# Editing a minibinder against a DUF6916 protein

The binder covers a patch of strands and loops on its target, a DUF6916 domain-containing protein, where hydrophobic side chains lie among polar and charged ones.

Target sequence: MELLTLEHFAGSVNDTFAASLNEGEVPFVLVEARPLQDTRNAQRAPFSLLFRNGSAFLFPQQTYQMRHARLGEIGVFLVPVARERDGFLYQAVFN

Starting binder, 93 residues: DDEIYPVAFFNAESDEGKVRKHRIESKSGYEVEAEAQRKGDKVIVRVNGKEVATVPVGTSVMVEVKFEKDRAIVDVRDAKDQKLLKETTVPFN

This is the structural model for those sequences.
């Protein structure tokens, strides 16, 4: 897999990324993709992704193996960053 | 706004005395700084320097903030089951 960039994700906002877990798949909807301030030593232009899941269960901070129809299978490190009425928002940062 | 509450997550892992810090911001630009520090068999959770909760070592915590006009309502929850461990109010300076 080549190095992922913001451009790879920009067209997938509002798409569902399915995370594989032992008990089945968990849907994470990509709700935002945006650039971050670039540092001089970045291997790629940094960006962040914001995912939504509607479960009351808080999915822990870890790398999730996700499947997307266009992007295929990718590992995404998610960190919970906000609670919504019906679930949580999770951030992934790519440096 | 009233349905979205920014959080900071502090995992259970902690070195004695080490201070971990996360900035928690509203979309309106309000912010507080949350920190967690292990002292012995406990982890002290602070928001803007004020101790808001103490939890046992081994507890992953979620610090959830509701920003109001002149104060922040801070809920410290067990991250595994979202049980409310402590609620307090932190004024803005």

All structures and outcomes here are computed, and no experiment supports them. Each step edits the incumbent, the best binder so far.

## Contacts with the target's arginines and Phe88

Problem: Binder Ile4, in a loop, grazes target Ala82, Arg83 and Glu84, while Glu64 in the sixth strand forms a salt bridge with that arginine. Which way does binding move with Ile4→Glu + Glu64→Asp?

Solution: Downward, in the prediction, with no reliable placement on the target. The shorter aspartate may miss the arginine, though either edit could be responsible.

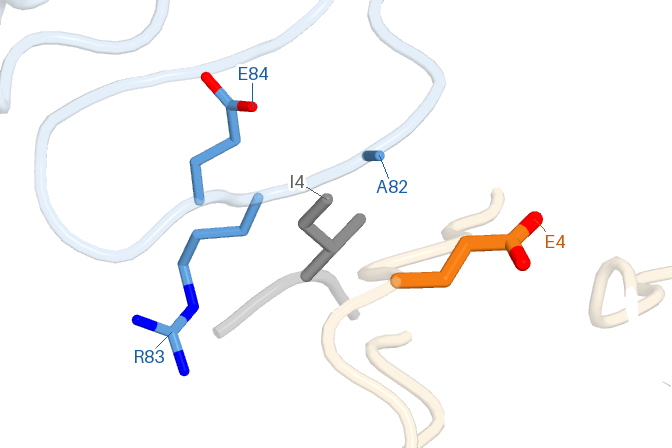
Ile4→Glu near target Ala82, Arg83 and Glu84, with the old side chain gray, the new orange and the target blue. These views use one predicted model apiece and draw its polar contacts as dashes; the text goes by what most predictions agree on, which may be fewer bonds.

Problem: Binder Glu3, also in the opening loop, lies against target Arg85 and pairs with its charge, as Glu64 does with target Arg83. How is binding affected by Glu3→His + Glu64→Asn?

Solution: Negatively, as modelled, and the docking becomes uncertain. Losing two acids that face arginines is a plausible cause, but their shares cannot be separated.

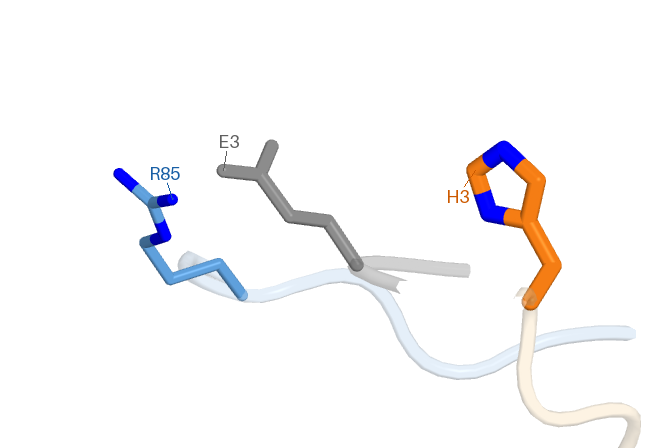
Glu3→His beside target Arg85.

Problem: Binder Gln82, in a loop, rests on target Phe88. What is the net effect of Gln82→Asn?

Solution: A predicted loss in binding, without a dependable pose. The amide sits one carbon closer to the backbone, perhaps too short a reach here.

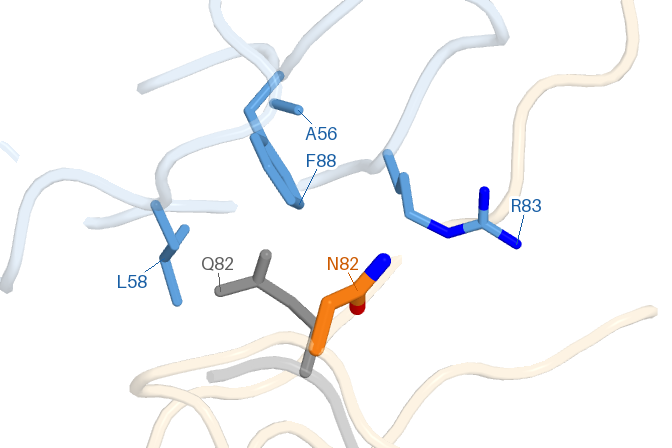
Gln82→Asn among target Ala56, Leu58, Arg83 and Phe88.

## The first strand and the contacts around it

Problem: In the binder's first strand, Tyr5 makes a backbone-to-backbone hydrogen bond with target Arg83. Loop residues Asn11 and Ala12 have no lasting target contact. What verdict would you give Tyr5→Asn + Asn11→Arg + Ala12→Gly?

Solution: Favourable; predicted binding rises, and this becomes the incumbent. Asn5 keeps the backbone bond, Arg11 hydrogen-bonds to the backbone of target Gln61, and Gly12 stays out of contact. Binder Val7 gains packing on target Pro80 and Arg83, and binder Phe9 on target Pro60. The strand seems better seated, though no single edit can take the credit.

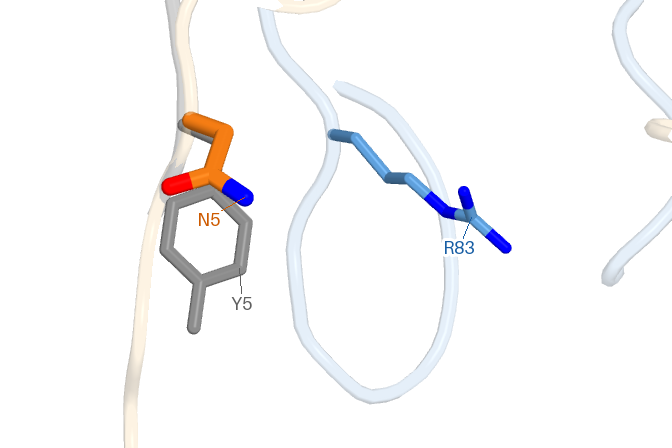
Tyr5→Asn beside target Arg83.

Problem: Binder Ile4 skims target Ala82 to Glu84, Pro6 in the first strand skims target Val81 and Ala82, and Gln82 rests on target Phe88. How does Ile4→Met + Pro6→Tyr + Gln82→Asn change affinity?

Solution: Predicted affinity stays about level, so the incumbent remains. The binder docks differently: Met4 meets target Gln62 and Phe77, Tyr6 brushes Gln62, and Asn82 lies on target Phe57. These new contacts may offset those given up.

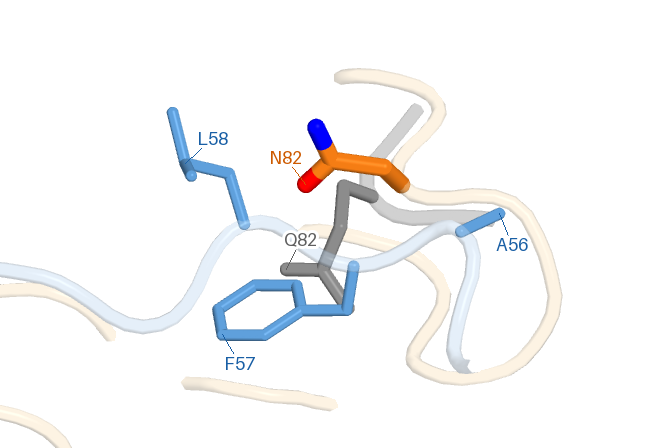
Gln82→Asn near target Ala56, Phe57 and Leu58, with the old binder overlaid on the new pose.

Problem: Binder Gln82 still leans on target Phe88. In which direction does Gln82→Glu take binding?

Solution: Steeply downward, by prediction, with no trustworthy pose. Glutamate has glutamine's length but is charged and cannot donate a side-chain hydrogen bond. Together with the asparagine result, this suggests that both reach and a neutral amide matter.

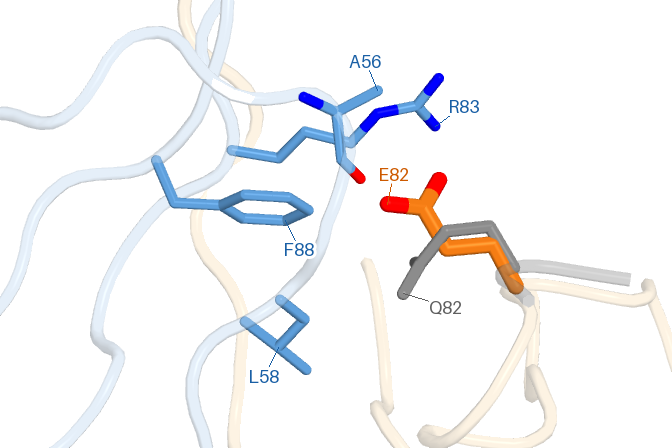
Gln82→Glu among target Ala56, Leu58, Arg83 and Phe88.

Problem: Binder Val7, in the first strand, nestles against target Pro80 through Arg83 and bonds backbone to backbone with Val81. How does binding respond to Val7→Gly?

Solution: Very negatively, in the model, and the placement becomes unreliable. Glycine removes the packing side chain and probably loosens the strand that presents the hydrogen bond.

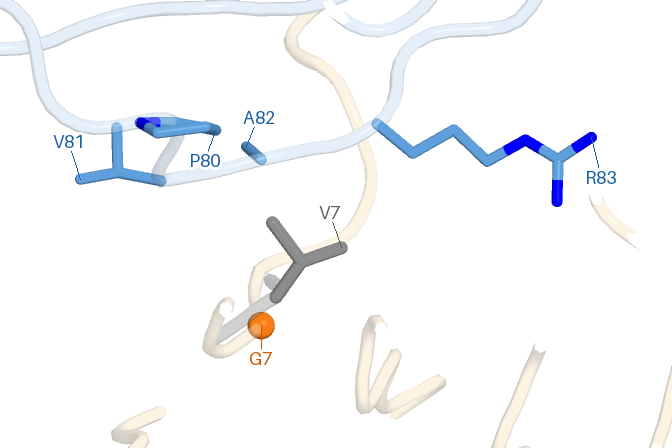
Val7→Gly against target Pro80, Val81, Ala82 and Arg83.

Problem: Binder Asp1 grazes target Arg85. In the sixth strand, Met62 covers target Leu58 and Phe88, and Glu64 pairs with target Arg83. What is the net effect of Asp1→Ser + Met62→Gln + Glu64→Val?

Solution: A large predicted loss, with no settled pose. Hydrophobic cover turns polar and a salt bridge becomes impossible, and either might account for it.

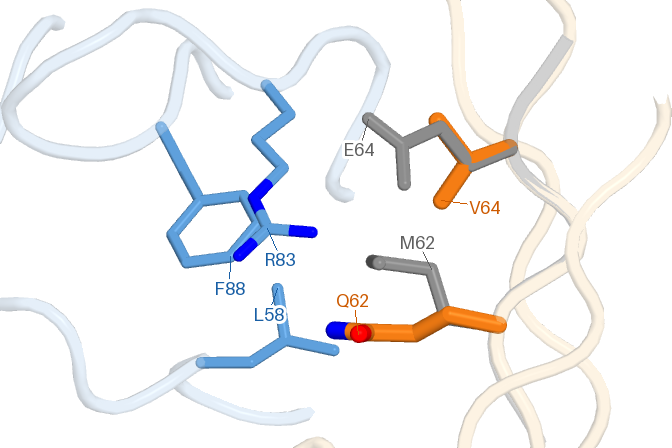
Met62→Gln + Glu64→Val facing target Leu58, Arg83 and Phe88.

## The binder's opening loop and second strand

Problem: In the incumbent, binder Glu3 only brushes target Arg83, Glu84 and Arg85. What is your verdict on Glu3→Gly?

Solution: Strongly favourable; predicted binding climbs, making this the incumbent. Gly3 brushes the same residues, and binder Val7 loses its packing on target Arg83, so the contacts do not explain the gain. Glycine may let the loop relax or remove repulsion from target Glu84.

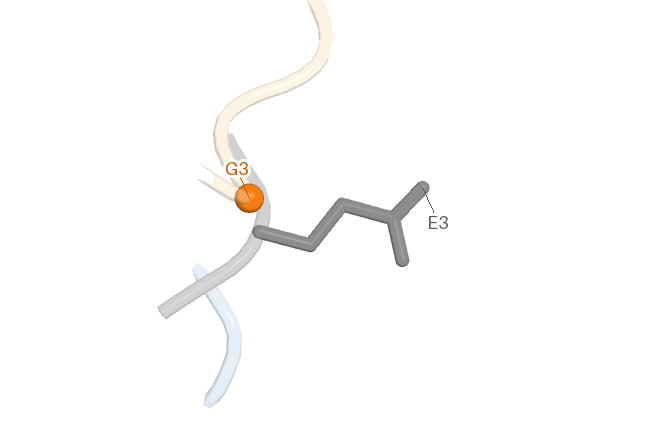
Glu3→Gly, with no target residue near enough to draw.

Problem: Binder His22, in the second strand, lightly touches target Val79. What does His22→Thr do to affinity?

Solution: It is predicted to lower it sharply. Thr22 makes no lasting target contact, while binder Val7 regains target Arg83. So small a contact change hardly explains the drop; histidine may help support the binder's own sheet.

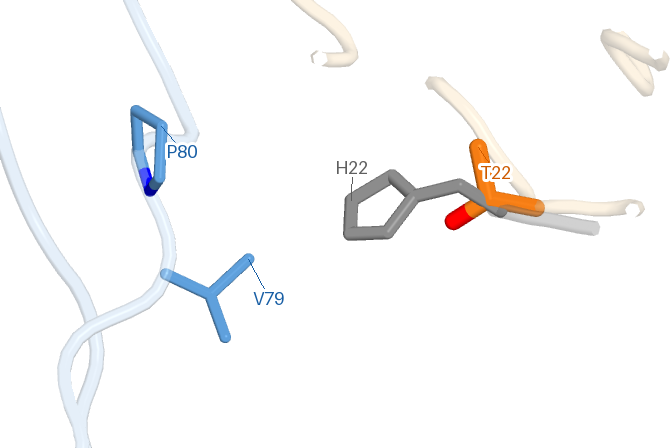
His22→Thr near target Val79 and Pro80.

## Along the first strand

Problem: Binder Asn5 bonds to the backbone of target Arg83, and Arg11 to that of target Gln61. Which way does binding go with Asn5→Trp + Arg11→Trp?

Solution: Far downward, as computed. Trp5 keeps the backbone bond and adds packing on target Arg83 and Glu84, but Trp11 merely grazes target Leu58 and Gln61. Binder Val7 loses target Pro80, and binder Phe9 loses target Pro60 and Gln61. The bulky pair may unseat the middle of the strand.

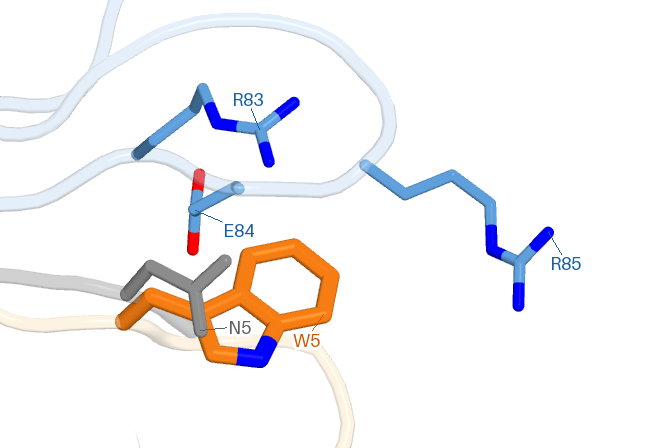
Asn5→Trp beside target Arg83, Glu84 and Arg85.

Problem: Binder Ala8 sits between Val7 and Phe9 without steady target contact. How is binding affected by Ala8→Gly?

Solution: It suffers greatly in the prediction, and the docking is uncertain. With no contact to lose, a more flexible strand is the likely cause.

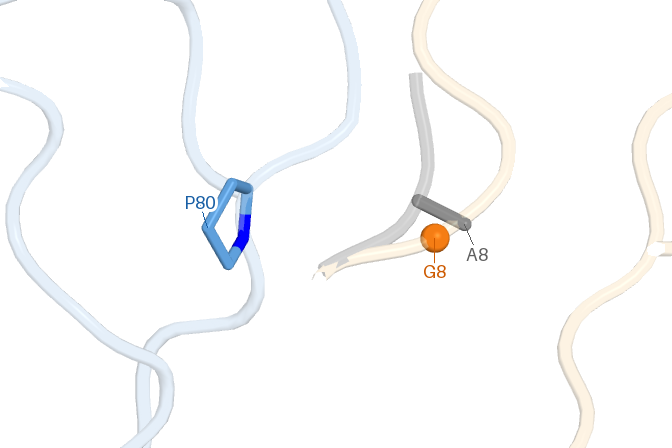
Ala8→Gly near target Pro80.

Problem: At the same non-contacting binder position, what is the net effect of Ala8→Tyr?

Solution: A heavy modelled loss. Tyr8 finds no steady contact either, although binder Gln82 gains a hydrogen bond to the backbone of target Ala56. The contacts leave this unexplained; the ring may crowd its neighbours.

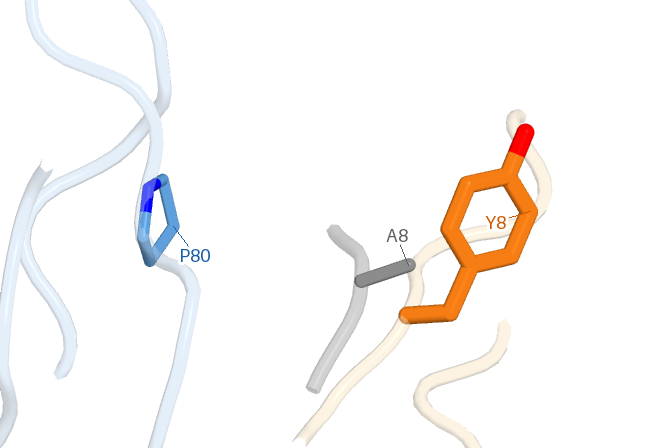
Ala8→Tyr near target Pro80.

Problem: Binder Val7 lies on target Pro80, Val81 and Ala82, with its backbone bond to Val81, while Phe9 fits against target Leu58, Pro60, Gln61 and Pro80. How would you judge Val7→Phe + Phe9→Asp?

Solution: Very unfavourable; predicted binding plunges and no reliable pose emerges. Phenylalanine may overfill valine's space, and aspartate brings charge to a largely hydrophobic patch. Either could be enough.

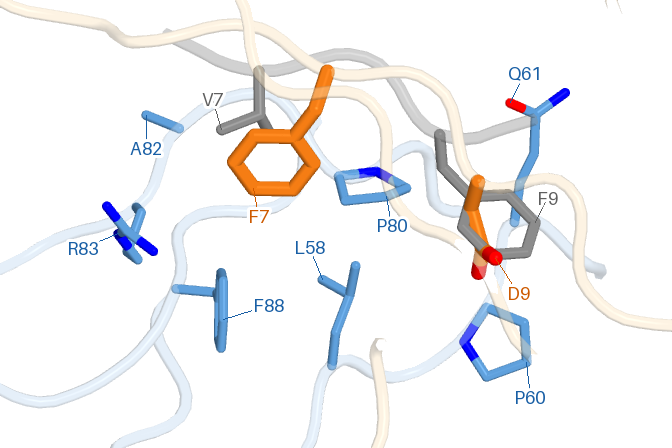
Val7→Phe + Phe9→Asp among target Leu58, Pro60, Gln61, Pro80, Ala82, Arg83 and Phe88.

Problem: Binder Ala8 has no lasting partner on the target. How does Ala8→Asp change affinity?

Solution: Expected affinity falls a long way, and the placement is doubtful. Aspartate is a poor strand former. Since glycine and tyrosine also lose, the position seems to need a small, nonpolar side chain that keeps the strand in shape.

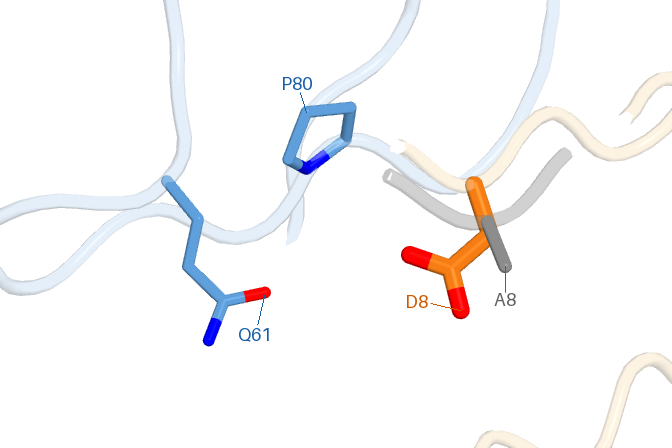
Ala8→Asp near target Gln61 and Pro80.

## Beside target Leu58

Problem: Binder Ala34, in the third strand, has no steady target contact, and loop residue Ala79 just reaches target Leu58. Which direction does binding take with Ala34→Val + Ala79→Val?

Solution: Upward, in the prediction, and both edits are kept. Val79 now packs against target Leu58, and binder Val7 recovers target Arg83. Val34 remains out of contact. Fuller hydrophobic packing probably helps, and Val34 may steady its strand, but neither edit is tested alone.

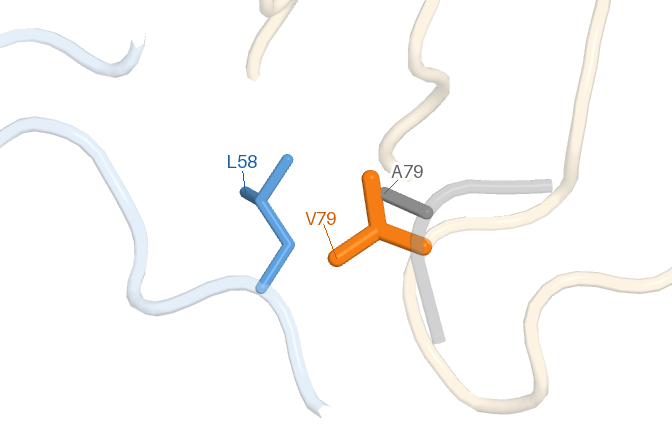
Ala79→Val beside target Leu58.

## What this target wants

The best design carries Glu3→Gly + Tyr5→Asn + Asn11→Arg + Ala12→Gly + Ala34→Val + Ala79→Val. It is predicted to bind far better than the start, with a confidently modelled interface.

Final binder: DDGINPVAFFRGESDEGKVRKHRIESKSGYEVEVEAQRKGDKVIVRVNGKEVATVPVGTSVMVEVKFEKDRAIVDVRDVKDQKLLKETTVPFN

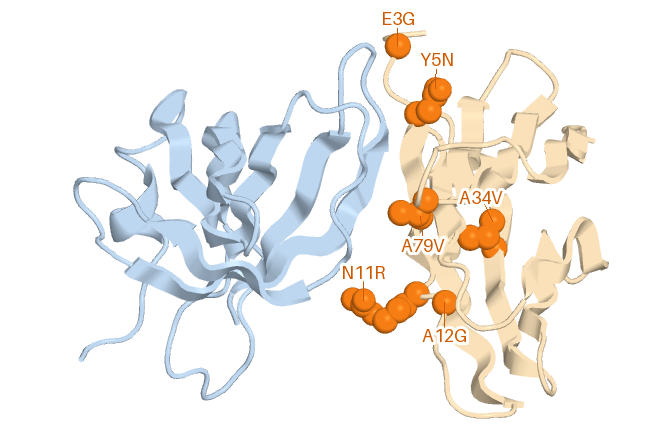
The final complex, with the target pale blue, the binder pale orange and side chains that differ from the start as orange spheres.

The predictions favor a binder strand that pairs with the target's backbone, position 5 bonding to target Arg83 and position 7 to target Val81. Along it they favor compact hydrophobic Val7, small Ala8 and aromatic Phe9, which covers target Leu58, Pro60, Gln61 and Pro80. Flexible Gly3 precedes the strand, Arg11 follows it and bonds to target Gln61, and His22 is best retained nearby.

Elsewhere, the favored design places hydrophobic Met62 and Val79 on target Leu58, with Met62 also covering target Phe88. Target Arg83 receives a salt bridge from binder Glu64 and a hydrogen bond from binder Gln82, despite the like charge of binder Arg77 close by. Every variant replacing Glu64 fares worse, though each carries other edits too.

The predictions argue against glycine at binder positions 7 or 8, bulk or charge at 8, tryptophans at 5 and 11 together, phenylalanine at 7 combined with aspartate at 9, and shortening or charging Gln82 on its own.